User: The target is a DUF86 domain-containing protein from Sphingomonadaceae.

Target sequence: MSSSREQHRLLDIVENCDAIAIYIDGLDYARFAADRKTIDASERCLQRITEAVIKIGKDRMGAIAPSIPADAIRGLGNMLRHHYDALDLRIIFATMTDILPVLRAACVAALKDLP

Starting minibinder sequence: MNEENAERLADEYAEEIRKILGKPGKKINKAEFTPREALEAHDVFAEFDSALKEKEGVDEFSDEEEDRLEQLYLKKLQQ

A model of the two together, with the target as the first chain:
């Protein structure tokens, strides 16, 4: 029951990480920041990822992805909900390139361990 | 939101990010951040935000309070 909900949330994370990878493939920051369509699509996927991470919860996420700081995950969700200023695109791009691949791998491993 | 608590914690967390960036005690110009540095600075802001919420026993601040906290943090970085 709790395991079934967790499985769906982990799959949401993996699927949205994969979508983002396609959207930003081959882009540097300057090209990403100039592409409104890709920004909007990426932010929507990030929102879905952070919602799933929050619903899994910090204790369980700490076990799944110990190398990703729990406060960083929560901070990303805050940023997306509260619309902080012009730094956001740099933060968003770094998250997608540096954090999401690690998160995705951890979620895939956790899915293999579910009964 | 307690302004004295916010001011003191903002000083502490601004110095934390300075140390992470290898610039202890130095003014930080946010306009010069790379995407990675901006993410690191945001991660430390999230820690500051969480610590203040915990200290005051609240779940969330209003959007206006969050904006004020971010501006306070960024101001402390540039001092």

Reply: All structures and binding effects here are computed predictions, not measurements.

User: The first variant changes binder Ala46 to Val in helix 2 and Glu66 to Arg in helix 3. The original residues touch target Asp71 and His82, respectively. How is the favourability of binding affected?

Reply: It is predicted to be about the same, so the starting design remains the reference, the best so far. The variant cannot be placed reliably on the target, leaving its contacts unknown.

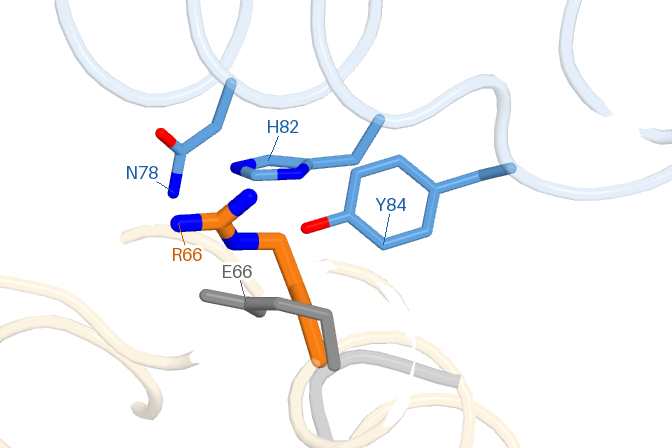
Glu66 to Arg, overlaid on the reference pose near target Asn78, His82 and Tyr84, with the old side chain gray, the new orange and target residues blue. Here and below, any dashes link polar atoms that lie close in one sampled model; only those that persist from model to model count as bonds in the text.

User: Binder Phe33, in a loop, makes a backbone hydrogen bond to target Arg90, while His42 in helix 2 rests against target Gly75, Met79 and Ile91. Would Phe33 to Leu with His42 to Tyr make binding worse or better?

Reply: Worse, by prediction, and the pose is uncertain. Tyrosine may crowd the space histidine fills, but either substitution could be responsible.

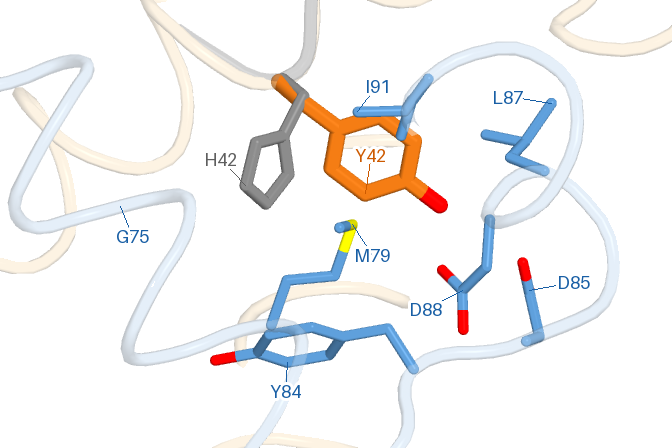
His42 to Tyr, overlaid on the reference pose near target Gly75, Met79 and Ile91.

User: Binder Asp43, in helix 2, grazes target Ala72. Is Asp43 to Leu expected to enhance or reduce affinity?

Reply: It is expected to enhance it, and this becomes the reference. Leucine also only grazes Ala72, and binder Asp63 loses its hydrogen bond to target His82, so the contacts do not explain the gain. Removing a charge beside a nonpolar surface may help.

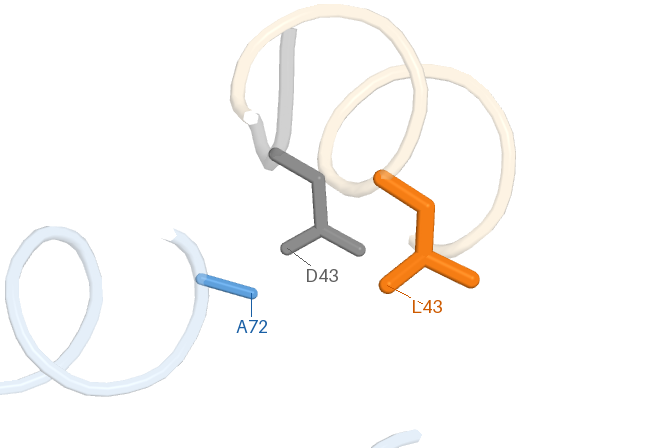
Asp43 to Leu beside target Ala72.

User: Binder Leu39, in helix 2, nestles against target Ala94 and Ile99. What does Leu39 to Met do to the favourability of binding?

Reply: Predicted favourability drops sharply, and no reliable pose emerges. Flexible methionine may fill this hydrophobic patch less snugly than branched leucine.

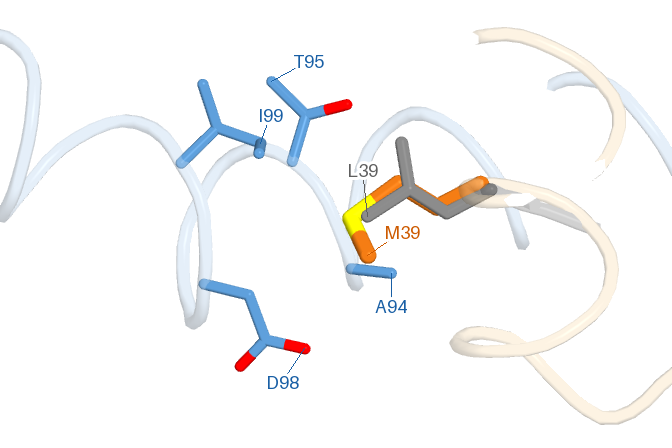
Leu39 to Met near target Ala94 and Ile99.

User: Binder Pro35, early in helix 2, contacts target Tyr29, Arg90 and Phe93. Would Pro35 to Glu make binding worse or better?

Reply: Far worse, according to the model, with no dependable placement. A charged side chain probably suits those aromatic neighbours less than proline's compact ring does.

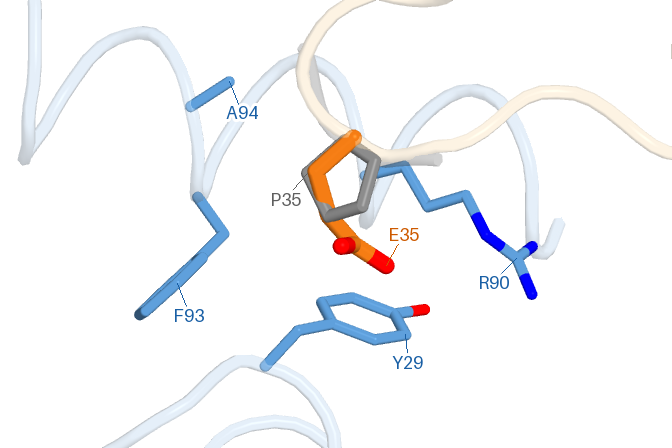
Pro35 to Glu near target Tyr29, Arg90 and Phe93.

User: Back at the binder leucine touching target Ala94 and Ile99, is Leu39 to Trp affinity-enhancing or affinity-reducing?

Reply: It is expected to be reducing. Tryptophan keeps both contacts and also reaches target Ile91, which suggests that fit matters more here than added surface.

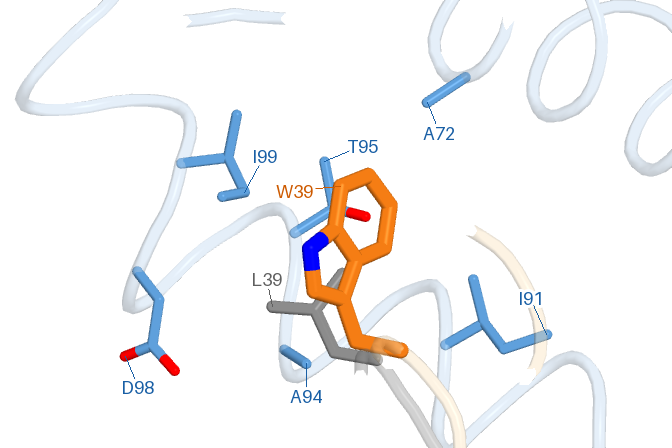
Leu39 to Trp among target Ile91, Ala94 and Ile99.

User: Binder Phe33 now touches target Leu87 besides bonding to Arg90, and Asp63 in helix 3 brushes target Asn78 and His82. How does binding favourability respond to Phe33 to Leu with Asp63 to Ser?

Reply: It goes up in the prediction, and both substitutions enter the reference. Leu33 keeps the backbone bond but leaves Leu87, while Ser63 brushes the same two residues. These contacts offer no clear explanation, and neither substitution can be credited alone. The result does hint that His42 to Tyr was the liability in the earlier pair.

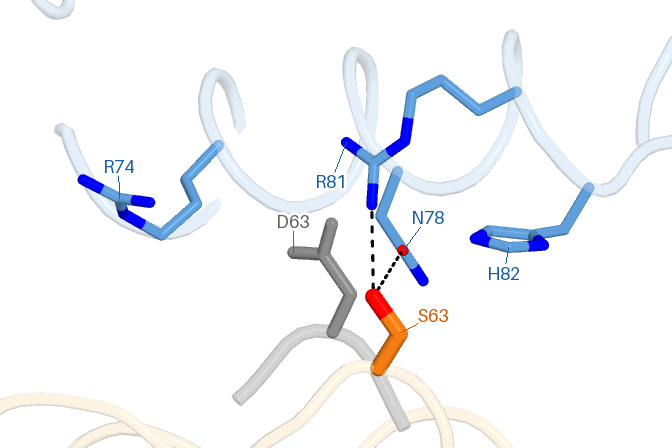
Asp63 to Ser near target Asn78 and His82.

User: Binder Lys30, in the loop, lies against target Leu87. Would Lys30 to Leu make for worse or better binding?

Reply: Better, as modelled, and it is carried forward. Binder Leu30 and Ala31 both gain backbone hydrogen bonds to target Arg90. The benefit probably comes from how the loop settles around that arginine.

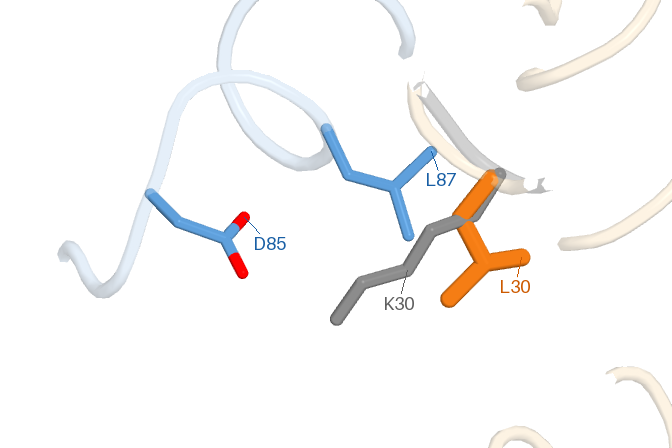
Lys30 to Leu near target Asp85 and Leu87.

User: Binder Lys53, in helix 2, forms a salt bridge with target Asp71. Should Lys53 to Asn enhance or reduce affinity?

Reply: It is expected to do neither, so the reference stands. Asparagine gives up the bridge and only skims target Arg74. The ion pair may earn little more than it costs to pull its charges away from water.

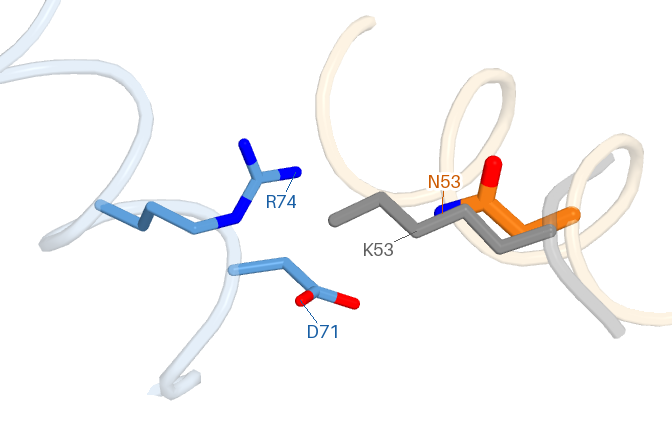
Lys53 to Asn near target Asp71 and Arg74.

User: Binder Leu43 has only slight contact with target Ala72. How does Leu43 to Tyr affect the favourability of binding?

Reply: Computed favourability goes down. Tyrosine presses against target Pro69 and Ala72. Elsewhere, binder Pro35 gains target Ala94, and binder Leu30 and Leu33 gain target Leu87 as binder Leu74 loses it. The larger ring may shift the binder into a poorer overall fit.

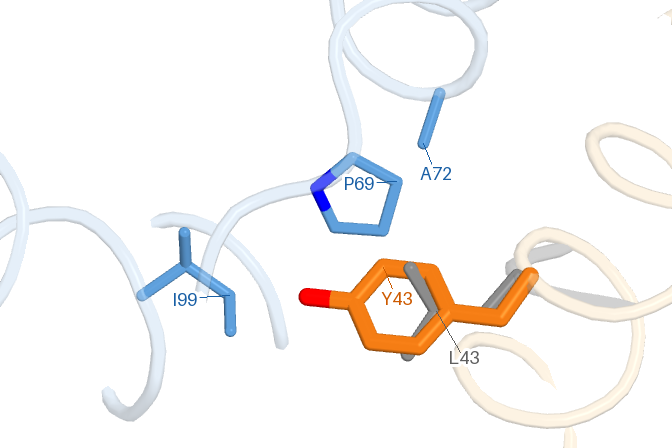
Leu43 to Tyr near target Pro69 and Ala72.

User: Binder Ser50, in helix 2, hydrogen-bonds to target Asp71. Would binding be worse or better with Ser50 to Tyr?

Reply: The prediction is worse. The bond disappears, and tyrosine makes only glancing contact with target Lys58 and Asp71. Its hydroxyl probably sits too far out to replace serine's.

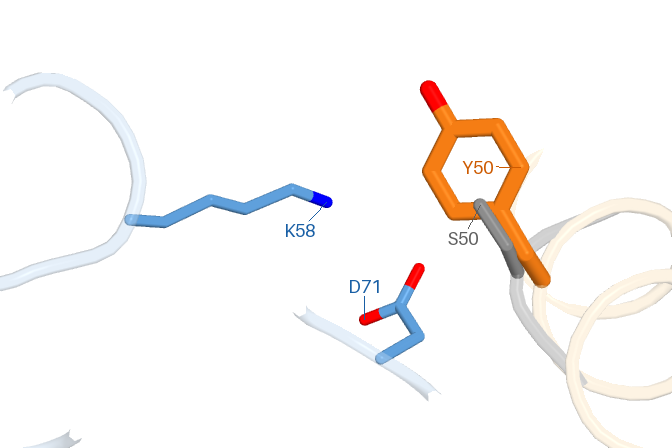
Ser50 to Tyr near target Lys58 and Asp71.

User: Returning to the binder proline against target Tyr29, Arg90 and Phe93, is Pro35 to Gln likely to enhance or reduce affinity?

Reply: A large reduction is expected. Glutamine retains Tyr29 and Arg90 but loses Phe93, while binder Leu43 picks up target Pro69. Since neutral glutamine suffers as glutamate does, losing proline's shape and rigidity is a likelier cause than charge alone.

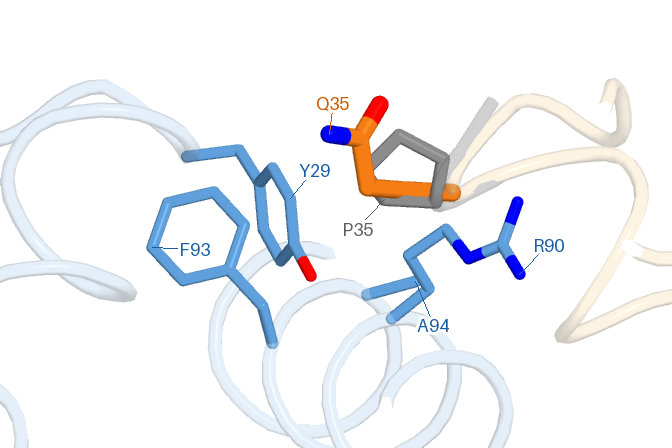
Pro35 to Gln near target Tyr29, Arg90 and Phe93.

User: What happens to binding favourability with binder Leu39 to Phe, where leucine meets target Ala94 and Ile99?

Reply: It falls steeply in the model. Phenylalanine keeps both contacts, but binder Asp49 and Lys53 disengage from target Asp71, and binder Leu74 from target Leu87. The rigid ring may disturb the binder's seating, though size alone cannot explain it, since larger tryptophan costs less.

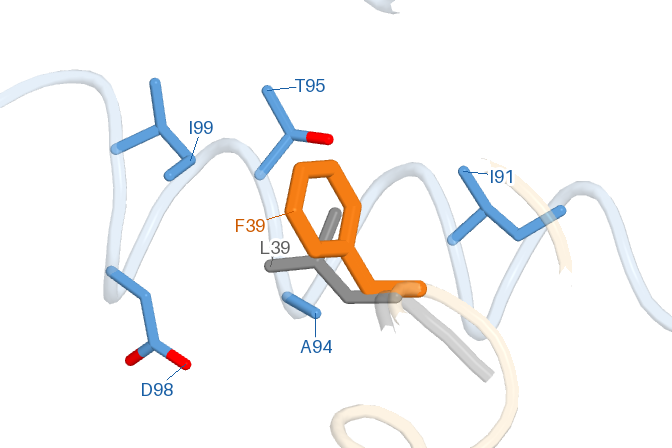
Leu39 to Phe near target Ala94 and Ile99.

User: Binder Asp49, in helix 2, sits close to the similarly negative target Asp71. Would Asp49 to Tyr worsen or improve binding?

Reply: It improves predicted binding and joins the reference. Tyrosine lies against target Asp71 and Arg74. Binder Glu66 gains a salt bridge to Arg74 and contact with target Asn78, and binder Leu43 reaches target Pro69. Replacing repulsion with aromatic packing is the likely benefit.

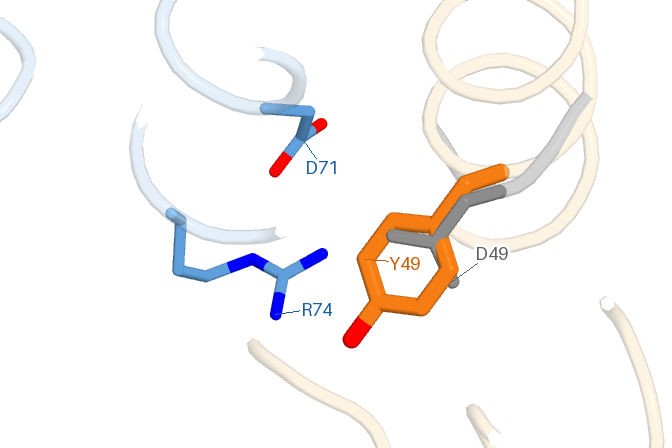
Asp49 to Tyr beside target Asp71 and Arg74.

User: With binder Leu39 still touching target Ala94 and Ile99, is Leu39 to Ile expected to enhance or reduce affinity?

Reply: It is expected to reduce it. Isoleucine keeps Ala94 but loses Ile99. It matches leucine in size but branches nearer the backbone, so shape seems decisive here.

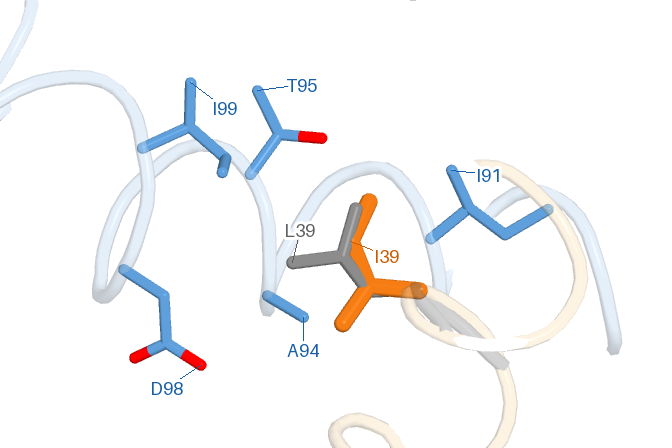
Leu39 to Ile near target Ala94 and Ile99.

User: Binder Glu70, in helix 3, lies near another acid, target Asp88. How does Glu70 to Ser change the favourability of binding?

Reply: It is essentially unaffected in the prediction, so glutamate stays. Serine lightly touches target Asp85. Binder Leu30 and Leu33 gain target Leu87, but binder Leu74 loses it, and binder Ser50 loses its bond to target Asp71. These losses may offset any relief from repulsion.

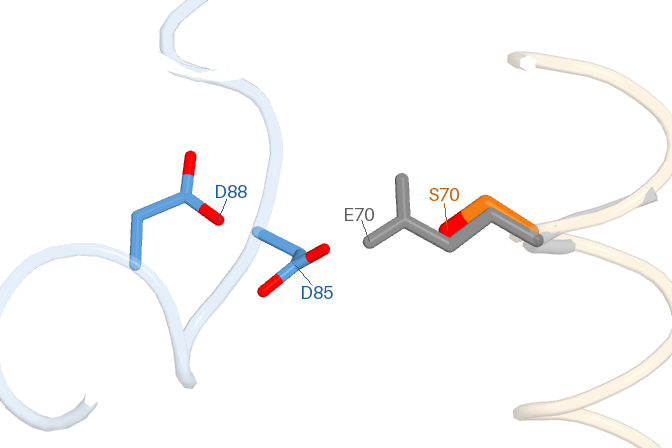
Glu70 to Ser near target Asp85 and Asp88.

User: Which design is best overall?

Reply: The one combining Lys30 to Leu, Phe33 to Leu, Asp43 to Leu, Asp49 to Tyr and Asp63 to Ser. It is predicted to bind far better than the start, with a confidently modelled interface.

Its sequence: MNEENAERLADEYAEEIRKILGKPGKKINLAELTPREALEAHLVFAEFYSALKEKEGVDEFSSEEEDRLEQLYLKKLQQ

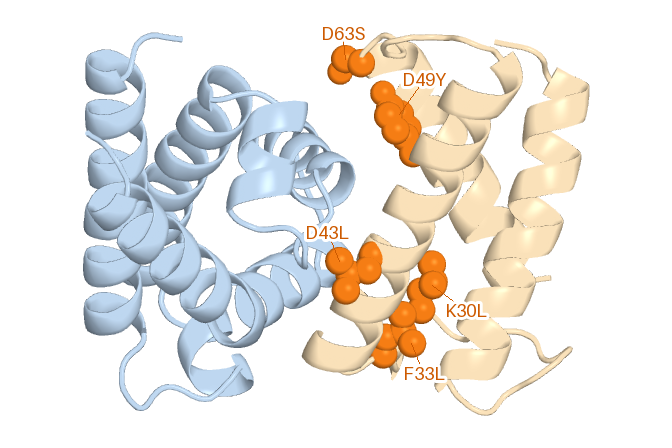
The final complex, with the target pale blue, the binder pale orange and side chains that differ from the start as orange spheres.

User: What does this target want from a binder?

Reply: The predictions favour a closely fitted helix 2, with binder Pro35 against target Tyr29, Arg90 and Phe93, and Leu39 against target Ala94 and Ile99. Binder His42, which hydrogen-bonds to the backbone of target Ala72, is probably worth keeping. Further along the helix, they favour leucine at 43, tyrosine at 49 against target Asp71 and Arg74, and a small hydrogen-bonding serine at 50.

On either side, the favoured design holds target Arg90 through backbone bonds from binder Leu30, Ala31 and Leu33, and meets target Arg74, Asn78 and His82 with polar Ser63, Glu66 and Asp67 in helix 3. Binder positions 53 and 70 appear more tolerant.

The predictions argue against replacing binder Pro35 or Leu39, putting bulky tyrosine at 43 or 50, and leaving aspartate at 43 or 49.